# An antibody Fv against a DPANN nucleotidyl transferase domain protein

A surface that mixes exposed hydrophobic side chains with charged ones poses a chemical problem: a binder must cover the oily parts while supplying partners for the polar groups that it strips of water. The site considered here, on a polymerase nucleotidyl transferase domain-containing protein from the DPANN group, set a partly hydrophobic helix beside an acidic loop and a second helix of mixed charge.

Target sequence: MGWREDLDRFRGLVEKEYSPEKIILFGSRARGDEFTDSDVDLLIVSEKFENMSFRERMIKMQFLWEGDELLEALCYTPDEFEKKKRQFGIVKKGVEEGIAI

Starting Fv: VH: QVQLVQSGGGLVQPGGSLRVSCAASGFRIRNKFMDWVRQAPGKGFEWVGRSFVLSKRWTTEYAASVRGRFTISRHTSEDLLYLELNTVKTEDTAVYFCARWSPPEIPSGETREVLEIWGQGTMVTVSS VL: DIQMTQSPSSVSASVGDRVIITCRASQGISSYLAWYQQKPGRAPRLLIYDASSLHSGVPSRFSGRGSGTEFTLTINSLQPEDFATYYCQQTYSSPVTFGGGTKVEIK

This is the structural model for those sequences.
């Protein structure tokens, strides 16, 4: 229905399956300057990603997403996240501008 | 109410081309995992290809037997999925099905990963 | 690719019989296995997912079990509408692959 309802359902599914340490919403929907059809951009951190490739992680997240918006779910282990958040790039920006959900 | 209705198909000569169409009703295909699967007469099933969205990009994958010859395309706003068969061979003769992967249902906390909704099938015959 | 082998290729049975169909994977697939029923000229119908979970609307006389490489579909007390061909499918890795089918025929 609305993107917030879709995100809440998605978060519940991710929490059950992957027990994430954190989920961060970033991009236009976190800044509040989104259009109706804007993407949903997430950082997801979980130890359960340890033996999965980055592509496999994203495919699993895409499968759980039932909203009409395009999803970008960047999935990291806690160790990968700590390294990436100190480097220039999308993870650092997401941590600085995002909202924990 | 959720269904896939196929059209197209028919007789084509080796080396020729044709298109099979798959129309979704009761759901939107934009973010769904959609497969094409074929069944040669009297035989089992062979996966042909898949379309899905990854990192905001609509993505397609193909079985080795058809890669380079078949193309999956779509008309997203009309909820139409297409399989374009090019440079066809006699071994491409089959009933072609489009199918949708199940939505997540997690009473147990695990995602169901199965082809739940199937179109009725479209016969493609490759013959001189 | 993961090869799926079904046995038997066909079964002659009577109404009321118990029918058991076996599916073997060439490598471990955990419980990522589905069973389908197909009648001539029709699309397959999902029966079982996750090796043992009954899909909505499927009669309880159908059951599945197994994990790893060996799986079974059981039809208790075969009914007239159960004469069909049954297929297993692994959903563990791409490309998804199917068993060769088991045709259940009237004796």
């Amino acid at each position: 229905m609305g993107w917030r309802e879709d995100l809440d359902r998605f978060r519940g599914l991710v929490e059950k399956e992957y027990s994430p340490e954190k989920i961060i919403l970033f991009g236009s929907r976190a800044r509040g300057d989104e259009f109706t059809d804007s993407d949903v951009d997430l950082l997801i951190v979980s130890e359960k990603f340890e033996n999965m490739s980055f592509r496999e992680r994203m495919i699993k997240m895409q499968f759980l997403w039932e909203g009409d918006e395009l999803l970008e779910a960047l999935c990291y282990t806690p160790d990968e996240f700590e390294k990436k958040k100190r480097q220039f790039g999308i993870v650092k920006k997401g941590v600085e501008e995002g909202i924990a959900i | 109410q959720v269904q896939l209705v196929q059209s197209g198909g028919g007789l084509v000569q080796p080396g020729g081309s044709l298109r099979v169409s798959c129309a979704a009703s009761g759901f939107r295909i934009r973010n769904k995992f959609m497969d094409w699967v074929r069944q040669a007469p009297g035989k089992g099933f062979e996966w042909v290809g898949r379309s899905f969205v990854l990192s905001k990009r609509w993505t397609t994958e193909y079985a080795a037997s058809v890669r380079g010859r078949f193309t999956i395309s779509r008309h997203t706003s009309e909820d139409l999925l297409y399989l374009e068969l090019n440079t066809v061979k006699t071994e491409d003769t089959a009933v072609y099905f489009c199918a949708r992967w199940s939505p997540p249902e997690i009473p147990s906390g695990e995602t169901r990963e199965v082809l739940e909704i199937w179109g009725q099938g479209t016969m493609v015959t490759v013959s001189s | 690719d993961i090869q799926m082998t079904q046995s038997p290729s066909s079964v002659s049975a009577s109404v009321g019989d118990r029918v058991i169909i076996t599916c073997r994977a060439s490598q471990g697939i955990s419980s990522y296995l589905a069973w389908y029923q197909q009648k001539p000229g029709r699309a397959p119908r999902l029966l079982i997912y996750d090796a043992s979970s009954l899909h909505s609307g499927v009669p309880s006389r159908f059951s599945g079990r197994g994990s790893g490489t060996e799986f079974t579909l059981t039809i208790n007390s075969l009914q007239p509408e159960d004469f069909a061909t049954y297929y297993c499918q692994q959903t563990y890795s791409s490309p998804v692959t199917f068993g060769g089918g088991t045709k259940v025929e009237i004796k």

All structures and outcomes described here came from structure prediction, and binding was never measured. Residues are numbered sequentially along each chain, without an antibody numbering scheme, and VH and VL mark the binder's heavy and light variable domains.

In the starting model, VH Phe33, Phe52 and Leu54 gathered around Ile59 on the target's central helix. CDR-H1 hydrogen-bonded to the acidic loop at target Gly67 to Glu69, while CDR-H3 stretched from target Phe63 to Leu13 and Glu17 on the N-terminal helix. Each step began from the best design so far, and its replacements were carried forward only if it ranked higher.

## CDR-H3 and the N-terminal helix

Step 1 introduced VH p.Glu110Arg in CDR-H3, and predicted affinity rose. The glutamate had made a backbone hydrogen bond to target Glu17, whereas the arginine only grazed that residue. The gain may therefore have been electrostatic, since a positive side chain replaced a negative one near a target carboxylate. VH Arg110 was carried forward.

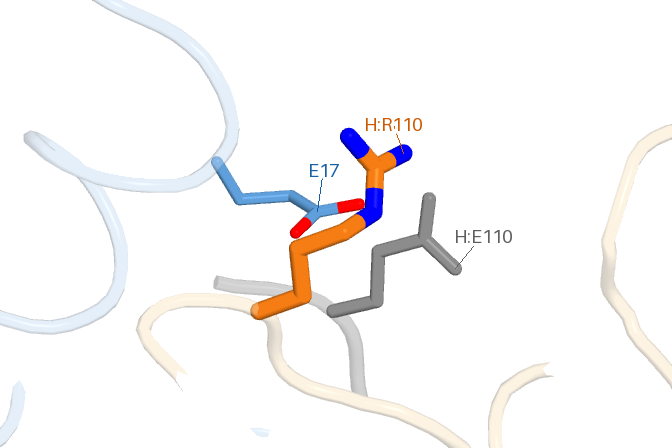
VH p.Glu110Arg beside target Glu17, with the old side chain in gray, the new one in orange and the target in blue. Here and below, any dashes link polar atoms that lie close in one sampled model; only those that persist from model to model count as bonds in the text.

## CDR-H2 between the central helix and an acidic patch

Step 2 made VH p.Phe52Trp in CDR-H2, and the design ranked lower. The phenylalanine had rested against target Ile59, but with tryptophan the model gave no reliable placement. The larger indole may have fitted poorly in a space suited to a single ring.

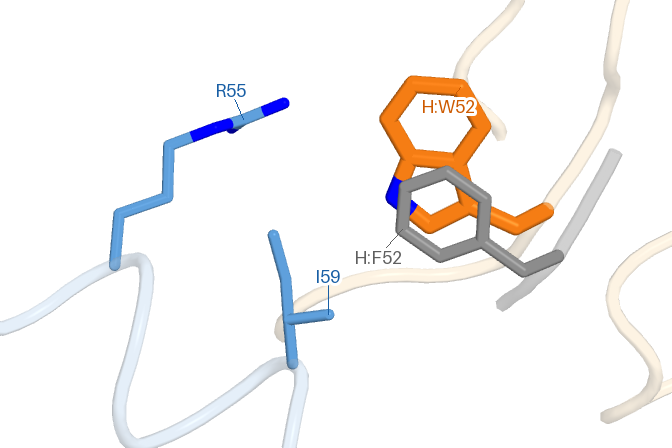
VH p.Phe52Trp with target Arg55 and Ile59.

With VH p.Lys56Arg in the same loop, step 3 reduced predicted binding. Like the lysine, the arginine formed salt bridges with target Asp39 and Asp41 and lay against Leu70 and Glu72. Elsewhere, however, VH Asn31 lost its hydrogen bond to the backbone of target Asp68. Accommodating the broader guanidinium group may have shifted the neighboring loop, even though charge was conserved.

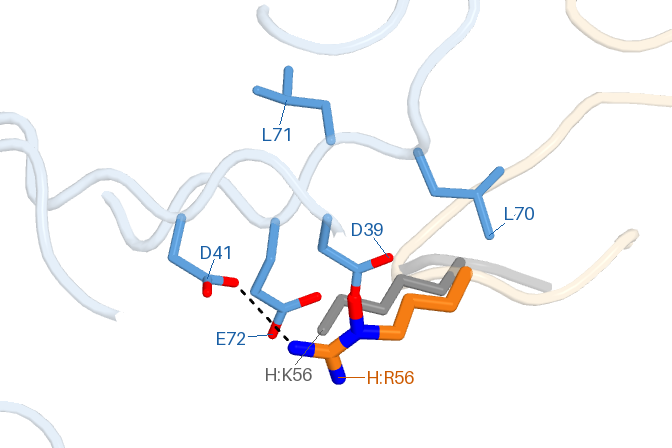
VH p.Lys56Arg among target Asp39, Asp41, Leu70, Leu71 and Glu72.

Step 4 combined VH p.Phe52Asn/p.Thr59Pro in CDR-H2, and computed binding went down sharply. The old residues had covered target Ile59 and brushed Arg55, respectively; neither new one could be placed with confidence. Asparagine offers little hydrophobic surface, and proline restricts the backbone, so either could have contributed.

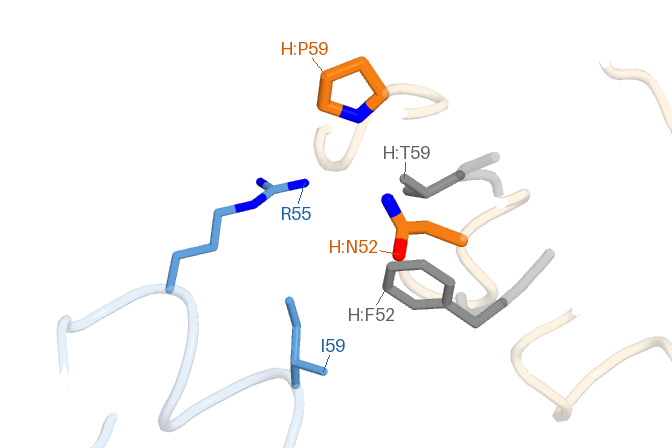
VH p.Phe52Asn/p.Thr59Pro near target Arg55 and Ile59.

## CDR-H3 at the central helix

In step 5, VH p.Glu113Ile in CDR-H3 left predicted binding essentially unchanged. Isoleucine preserved the contact with target Phe63 but gave up the salt bridge to Lys60, and VH Thr111 came away from target Leu64. The salt bridge may have been worth little after the cost of desolvation, or hydrophobic contact may have compensated for it. The glutamate stayed.

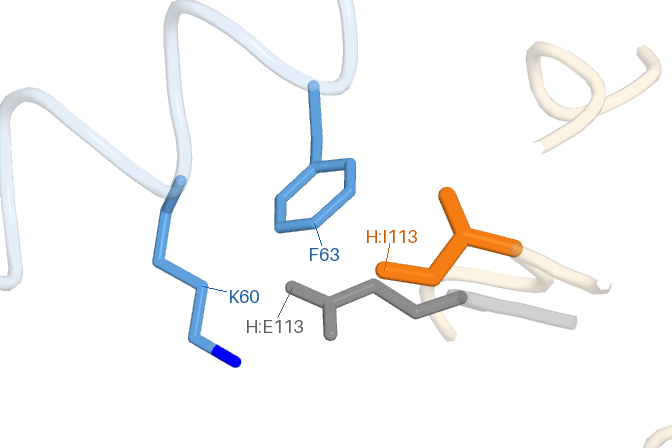
VH p.Glu113Ile with target Lys60 and Phe63.

## The acidic loop and the edges of the site

Step 6 paired replacements in CDR-H1 and CDR-H2, VH p.Arg30Lys/p.Trp58Val, and the design ranked higher. In the preceding design, VH Arg30 had leaned on target Leu70; lysine kept that contact and also hydrogen-bonded to the backbone of Asp68. Neither tryptophan nor valine at VH position 58 touched the target consistently. Both replacements were carried forward, although this step alone could not separate their effects.

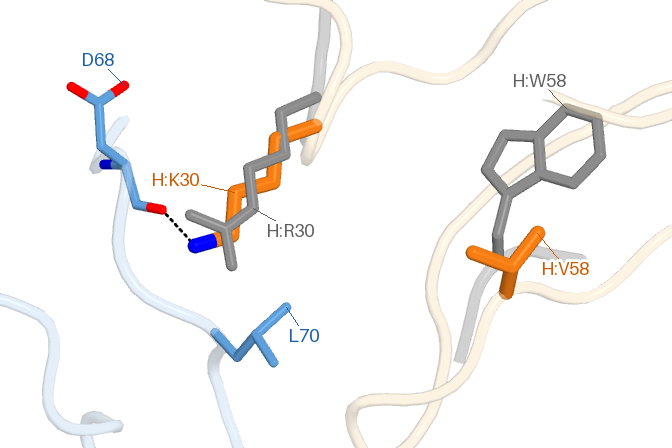
VH p.Arg30Lys/p.Trp58Val, shown with target Asp68 and Leu70.

Step 7 reversed the CDR-H1 replacement with VH p.Lys30Arg, and predicted affinity held about level. Arginine kept the hydrogen bond to target Asp68 but lost the Leu70 contact, while VH Pro104 gained contact with target Phe63. Because the earlier gain survived the reversal, it probably came from VH Val58, for reasons the contacts did not reveal. VH Lys30 was retained.

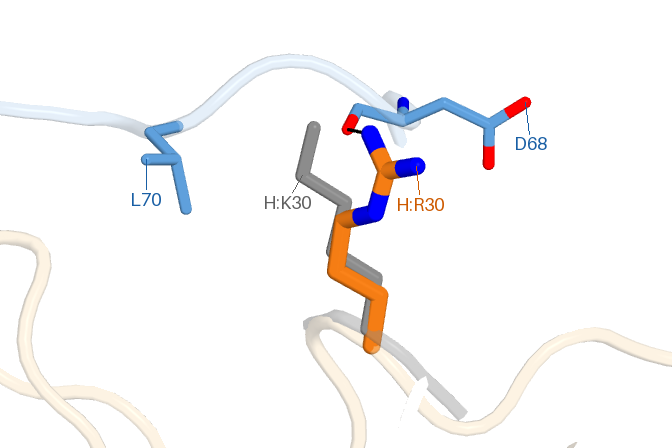
VH p.Lys30Arg beside target Asp68 and Leu70.

Step 8 placed VH p.Glu105Val in CDR-H3, and computed binding went up. Glutamate had skimmed target Leu13, and valine lightly touched both Leu13 and Arg9. A small hydrophobic side chain may have been a better neighbor for the leucine, though such faint contacts explained little. VH Val105 joined the best design so far.

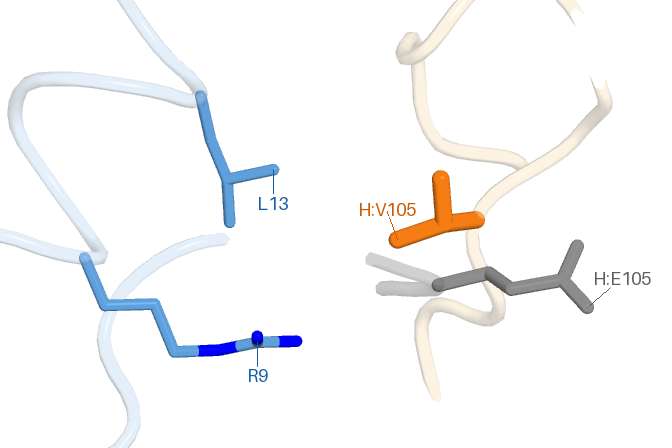
VH p.Glu105Val near target Arg9 and Leu13.

On this new background, step 9 repeated VH p.Lys30Arg, and the design ranked about the same. This time arginine kept the contact with target Leu70 and lost the hydrogen bond to Asp68. Together with step 7, this suggested that neither contact was decisive by itself. Lysine again stayed.

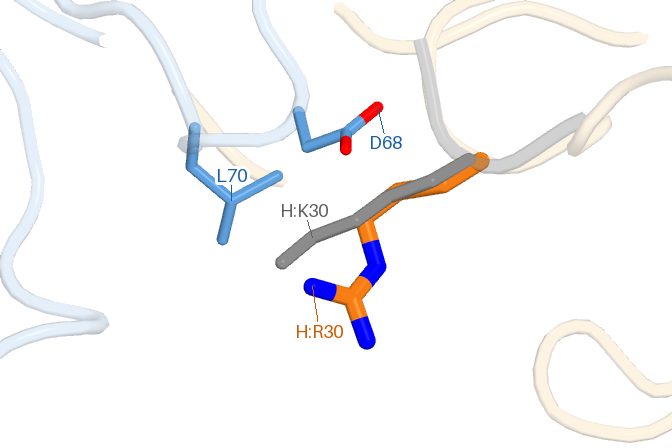
VH p.Lys30Arg with target Asp68 and Leu70.

## The central helix and the surrounding binder loops

Step 10 introduced VH p.Trp101Leu in CDR-H3, and predicted affinity fell. Both side chains lay against target Phe63, but with leucine present, VH Glu113 no longer did. New contacts from VH Pro104 to target Leu13, Leu64 and Glu66 did not make up the difference. The broad indole probably covered the phenylalanine better or supported the loop around it.

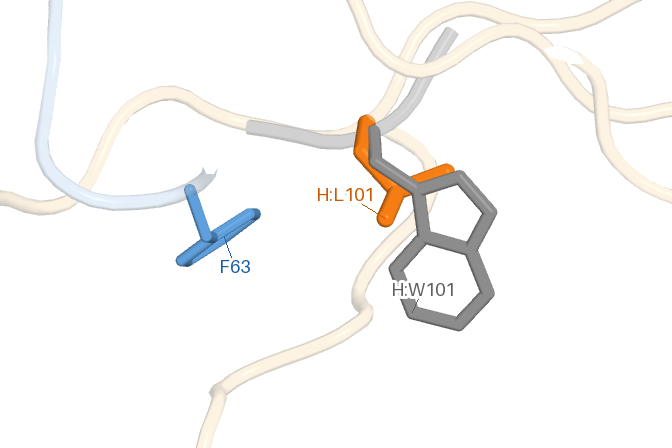
VH p.Trp101Leu beside target Phe63.

For step 11, VH p.Val53Leu/p.Ser108Asn altered CDR-H2 and CDR-H3, and predicted binding was reduced. Leucine, like valine, only brushed target Gln62 and Leu70, while asparagine lost the serine's slight touch on target Lys16. VH Lys56 and Pro104 gained packing, but target Glu17 lost both its contact with VH Arg110 and its salt bridge with VH Arg112. That loosening may explain the decline, which could not be assigned to either replacement alone.

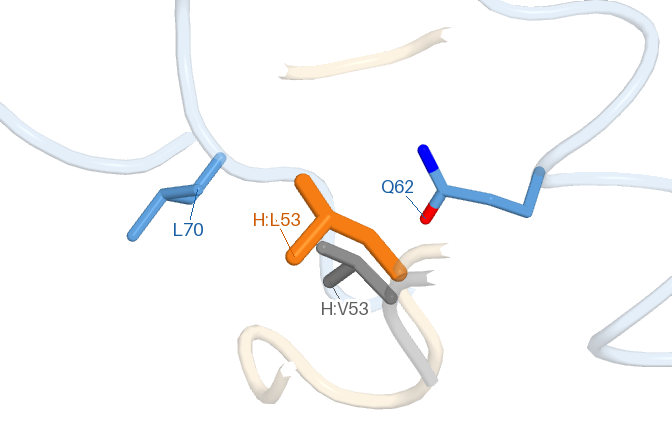
VH p.Val53Leu with target Gln62 and Leu70.

Step 12 made VL p.Ser31Thr/p.Val96Phe in CDR-L1 and CDR-L3, and computed binding stayed about where it was. Neither position had a lasting contact with the target before or after, consistent with an interface built by VH. The pair was not kept.

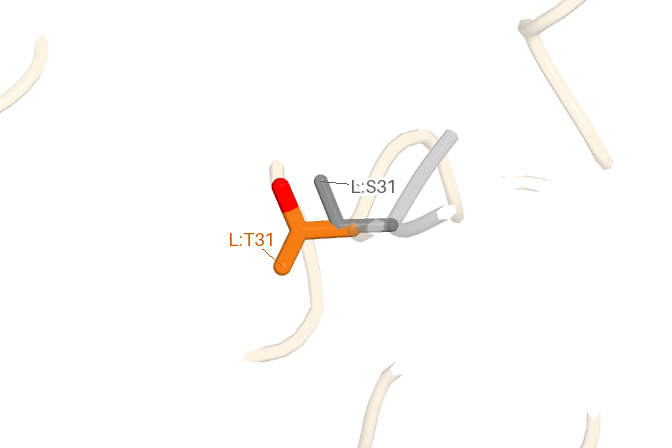
VL p.Ser31Thr, with no target residue near enough to be drawn.

In step 13, VH p.Phe52Leu/p.Lys56Val in CDR-H2 ranked far lower. The pair removed both the aromatic ring on target Ile59 and the positive charge that had engaged Asp39 and Asp41, and the model no longer settled on a dependable arrangement. Valine could supply neither the reach nor the charge of lysine, but the share of the loss due to each replacement remained unknown.

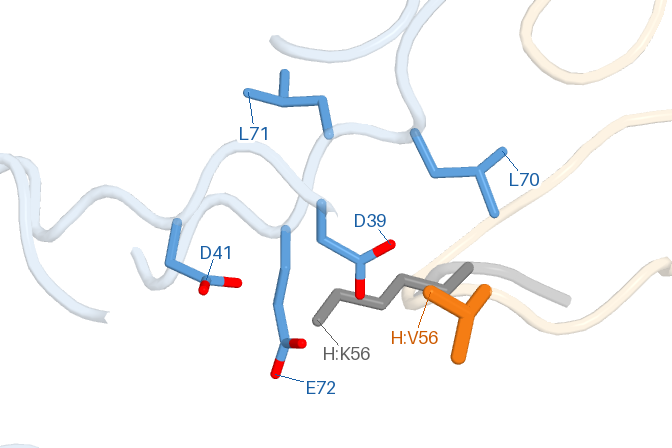
VH p.Lys56Val among target Asp39, Asp41, Leu70, Leu71 and Glu72.

Step 14 combined VH p.Val114Gly/VL p.Ser53Thr, in CDR-H3 and CDR-L2, and predicted affinity fell steeply. Neither position engaged the target steadily in either form, so direct contacts did not explain the result. Elsewhere, VH Pro104 gained packing, while VH Arg112 lost its salt bridge to target Glu17. One possibility is that glycine loosened the base of CDR-H3, although a contribution from VL could not be excluded.

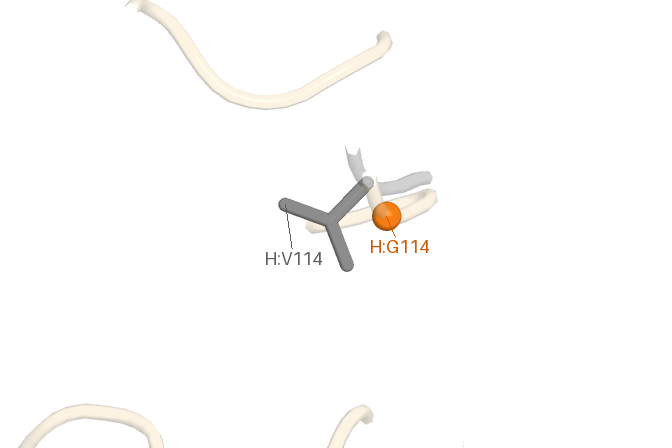
VH p.Val114Gly, with no target residue within drawing distance.

With VH p.Phe52Arg/p.Ser55Phe in CDR-H2, step 15 greatly reduced predicted binding. VH Phe52 had covered target Ile59, and the serine had just reached target Met58 and Glu72; the placement of both new residues was uncertain. A charge beside the isoleucine, a bulky ring in place of serine, or both may have disrupted the fit. Every variant lacking VH Phe52 had ranked lower, though only the tryptophan was tested alone.

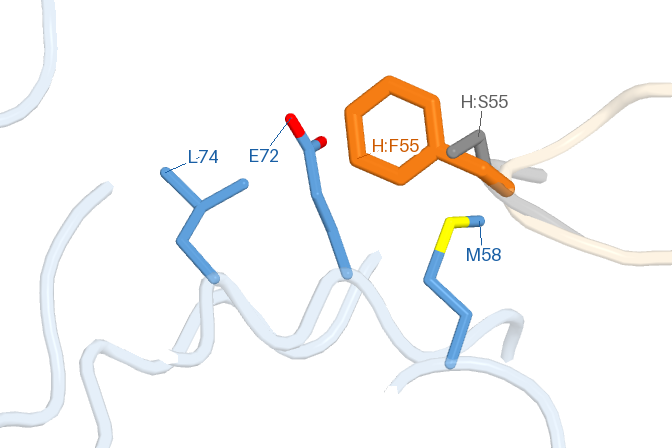
VH p.Ser55Phe near target Met58, Glu72 and Leu74.

Step 16 made VH p.Phe33Tyr in CDR-H1, and computed binding went down by a large margin. Phenylalanine had nestled against target Ile59, Gln62 and Phe63, whereas tyrosine could not be positioned reliably. The two differ only by a hydroxyl group, which suggested that the site lacked either room for it or a partner for its hydrogen bonds.

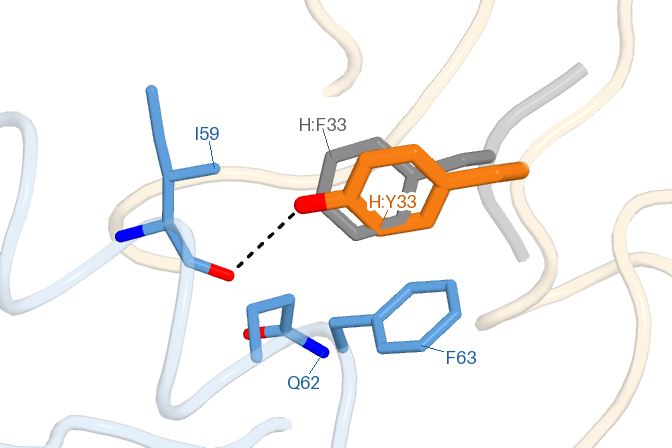
VH p.Phe33Tyr with target Ile59, Gln62 and Phe63.

## CDR-H1 and the acidic loop

Step 17 joined VH p.Lys30Arg/p.Trp101Leu, in CDR-H1 and CDR-H3, and the design ranked far lower. Arginine only grazed target Asp68 and Leu70, both of which lysine had engaged, while leucine still met target Phe63. VH Arg112 lost its salt bridge to target Glu17, despite new contacts from VH Pro107 to target Lys16 and from VH Thr111 to target Phe63. Separately, the arginine had been about neutral and the leucine less costly than this, so disturbing both loops at once appeared to compound the damage.

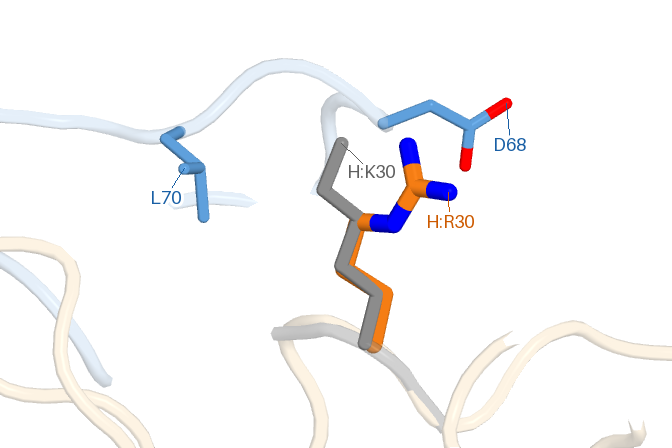
VH p.Lys30Arg near target Asp68 and Leu70.

Step 18 introduced VH p.Asn31Gly in CDR-H1, and predicted affinity fell sharply. Asparagine had rested on target Trp65 and hydrogen-bonded to the backbone of Gly67, Asp68 and Glu69. Glycine offered only a backbone hydrogen bond to target Gln62. VH Pro103 gained contact with target Glu66, but VH Lys30 lost its hydrogen bond to target Asp68, and VH Arg112 its salt bridge to target Glu17. The asparagine amide, able both to donate and to accept hydrogen bonds, had probably anchored CDR-H1 to the target loop.

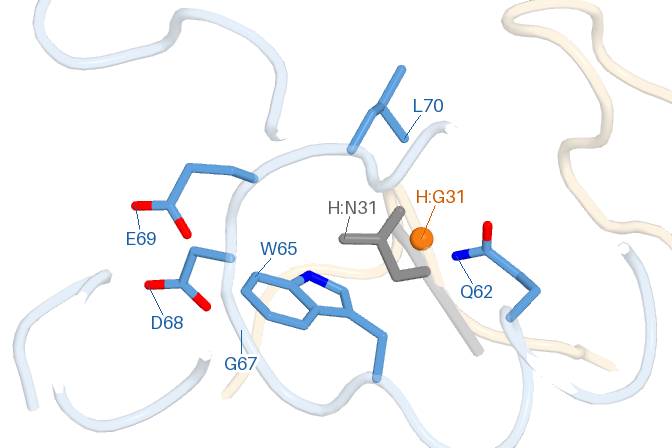
VH p.Asn31Gly with target Gln62, Trp65 and Gly67 through Leu70.

## The whole interface

The best design overall was the one reached in step 8, carrying VH p.Arg30Lys/p.Trp58Val/p.Glu105Val/p.Glu110Arg. It ranked far higher than the starting Fv, and its interface was predicted with confidence.

Final Fv: VH: QVQLVQSGGGLVQPGGSLRVSCAASGFRIKNKFMDWVRQAPGKGFEWVGRSFVLSKRVTTEYAASVRGRFTISRHTSEDLLYLELNTVKTEDTAVYFCARWSPPVIPSGRTREVLEIWGQGTMVTVSS VL: DIQMTQSPSSVSASVGDRVIITCRASQGISSYLAWYQQKPGRAPRLLIYDASSLHSGVPSRFSGRGSGTEFTLTINSLQPEDFATYYCQQTYSSPVTFGGGTKVEIK

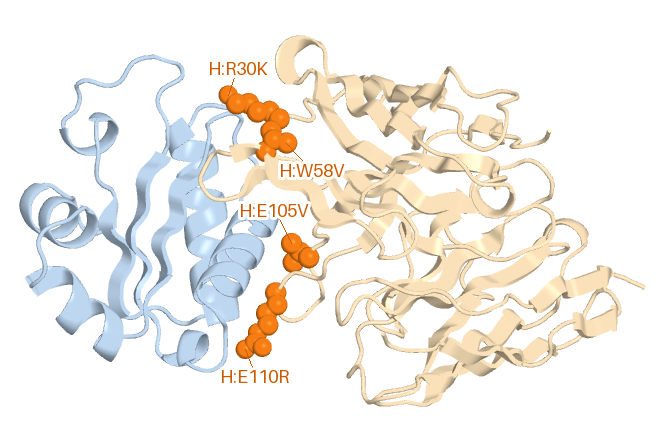
The whole final complex, with the target in pale blue, the binder in pale orange and side chains that differ from the start as orange spheres.

Against this target, the predictions favored aromatic side chains fitted closely to the central helix: VH Phe33 and Phe52 around target Ile59, and VH Trp101 on target Phe63. Beside that core, they favored a small amide, VH Asn31, on the backbone of the acidic loop, and lysine over arginine at VH position 56, facing target Asp39 and Asp41.

The predicted gains came from the periphery: arginine in place of glutamate at VH position 110 near target Glu17, valine at VH position 105 near target Leu13, and probably valine at VH position 58. As single replacements, arginine at VH position 30 and isoleucine at VH position 113 were tolerated.

The predictions disfavored adding a hydroxyl at VH position 33, enlarging the ring at 52, shrinking the side chain at 101 or removing it at 31. Paired replacements also counted, less conclusively, against polar residues at VH position 52, loss of the charge at 56 and glycine at 114. Overall, they favored a binder that preserved the aromatic core, the hydrogen bonds to the acidic loop and the salt bridge from VH Arg112 to target Glu17, with charge and size adjusted around the rim.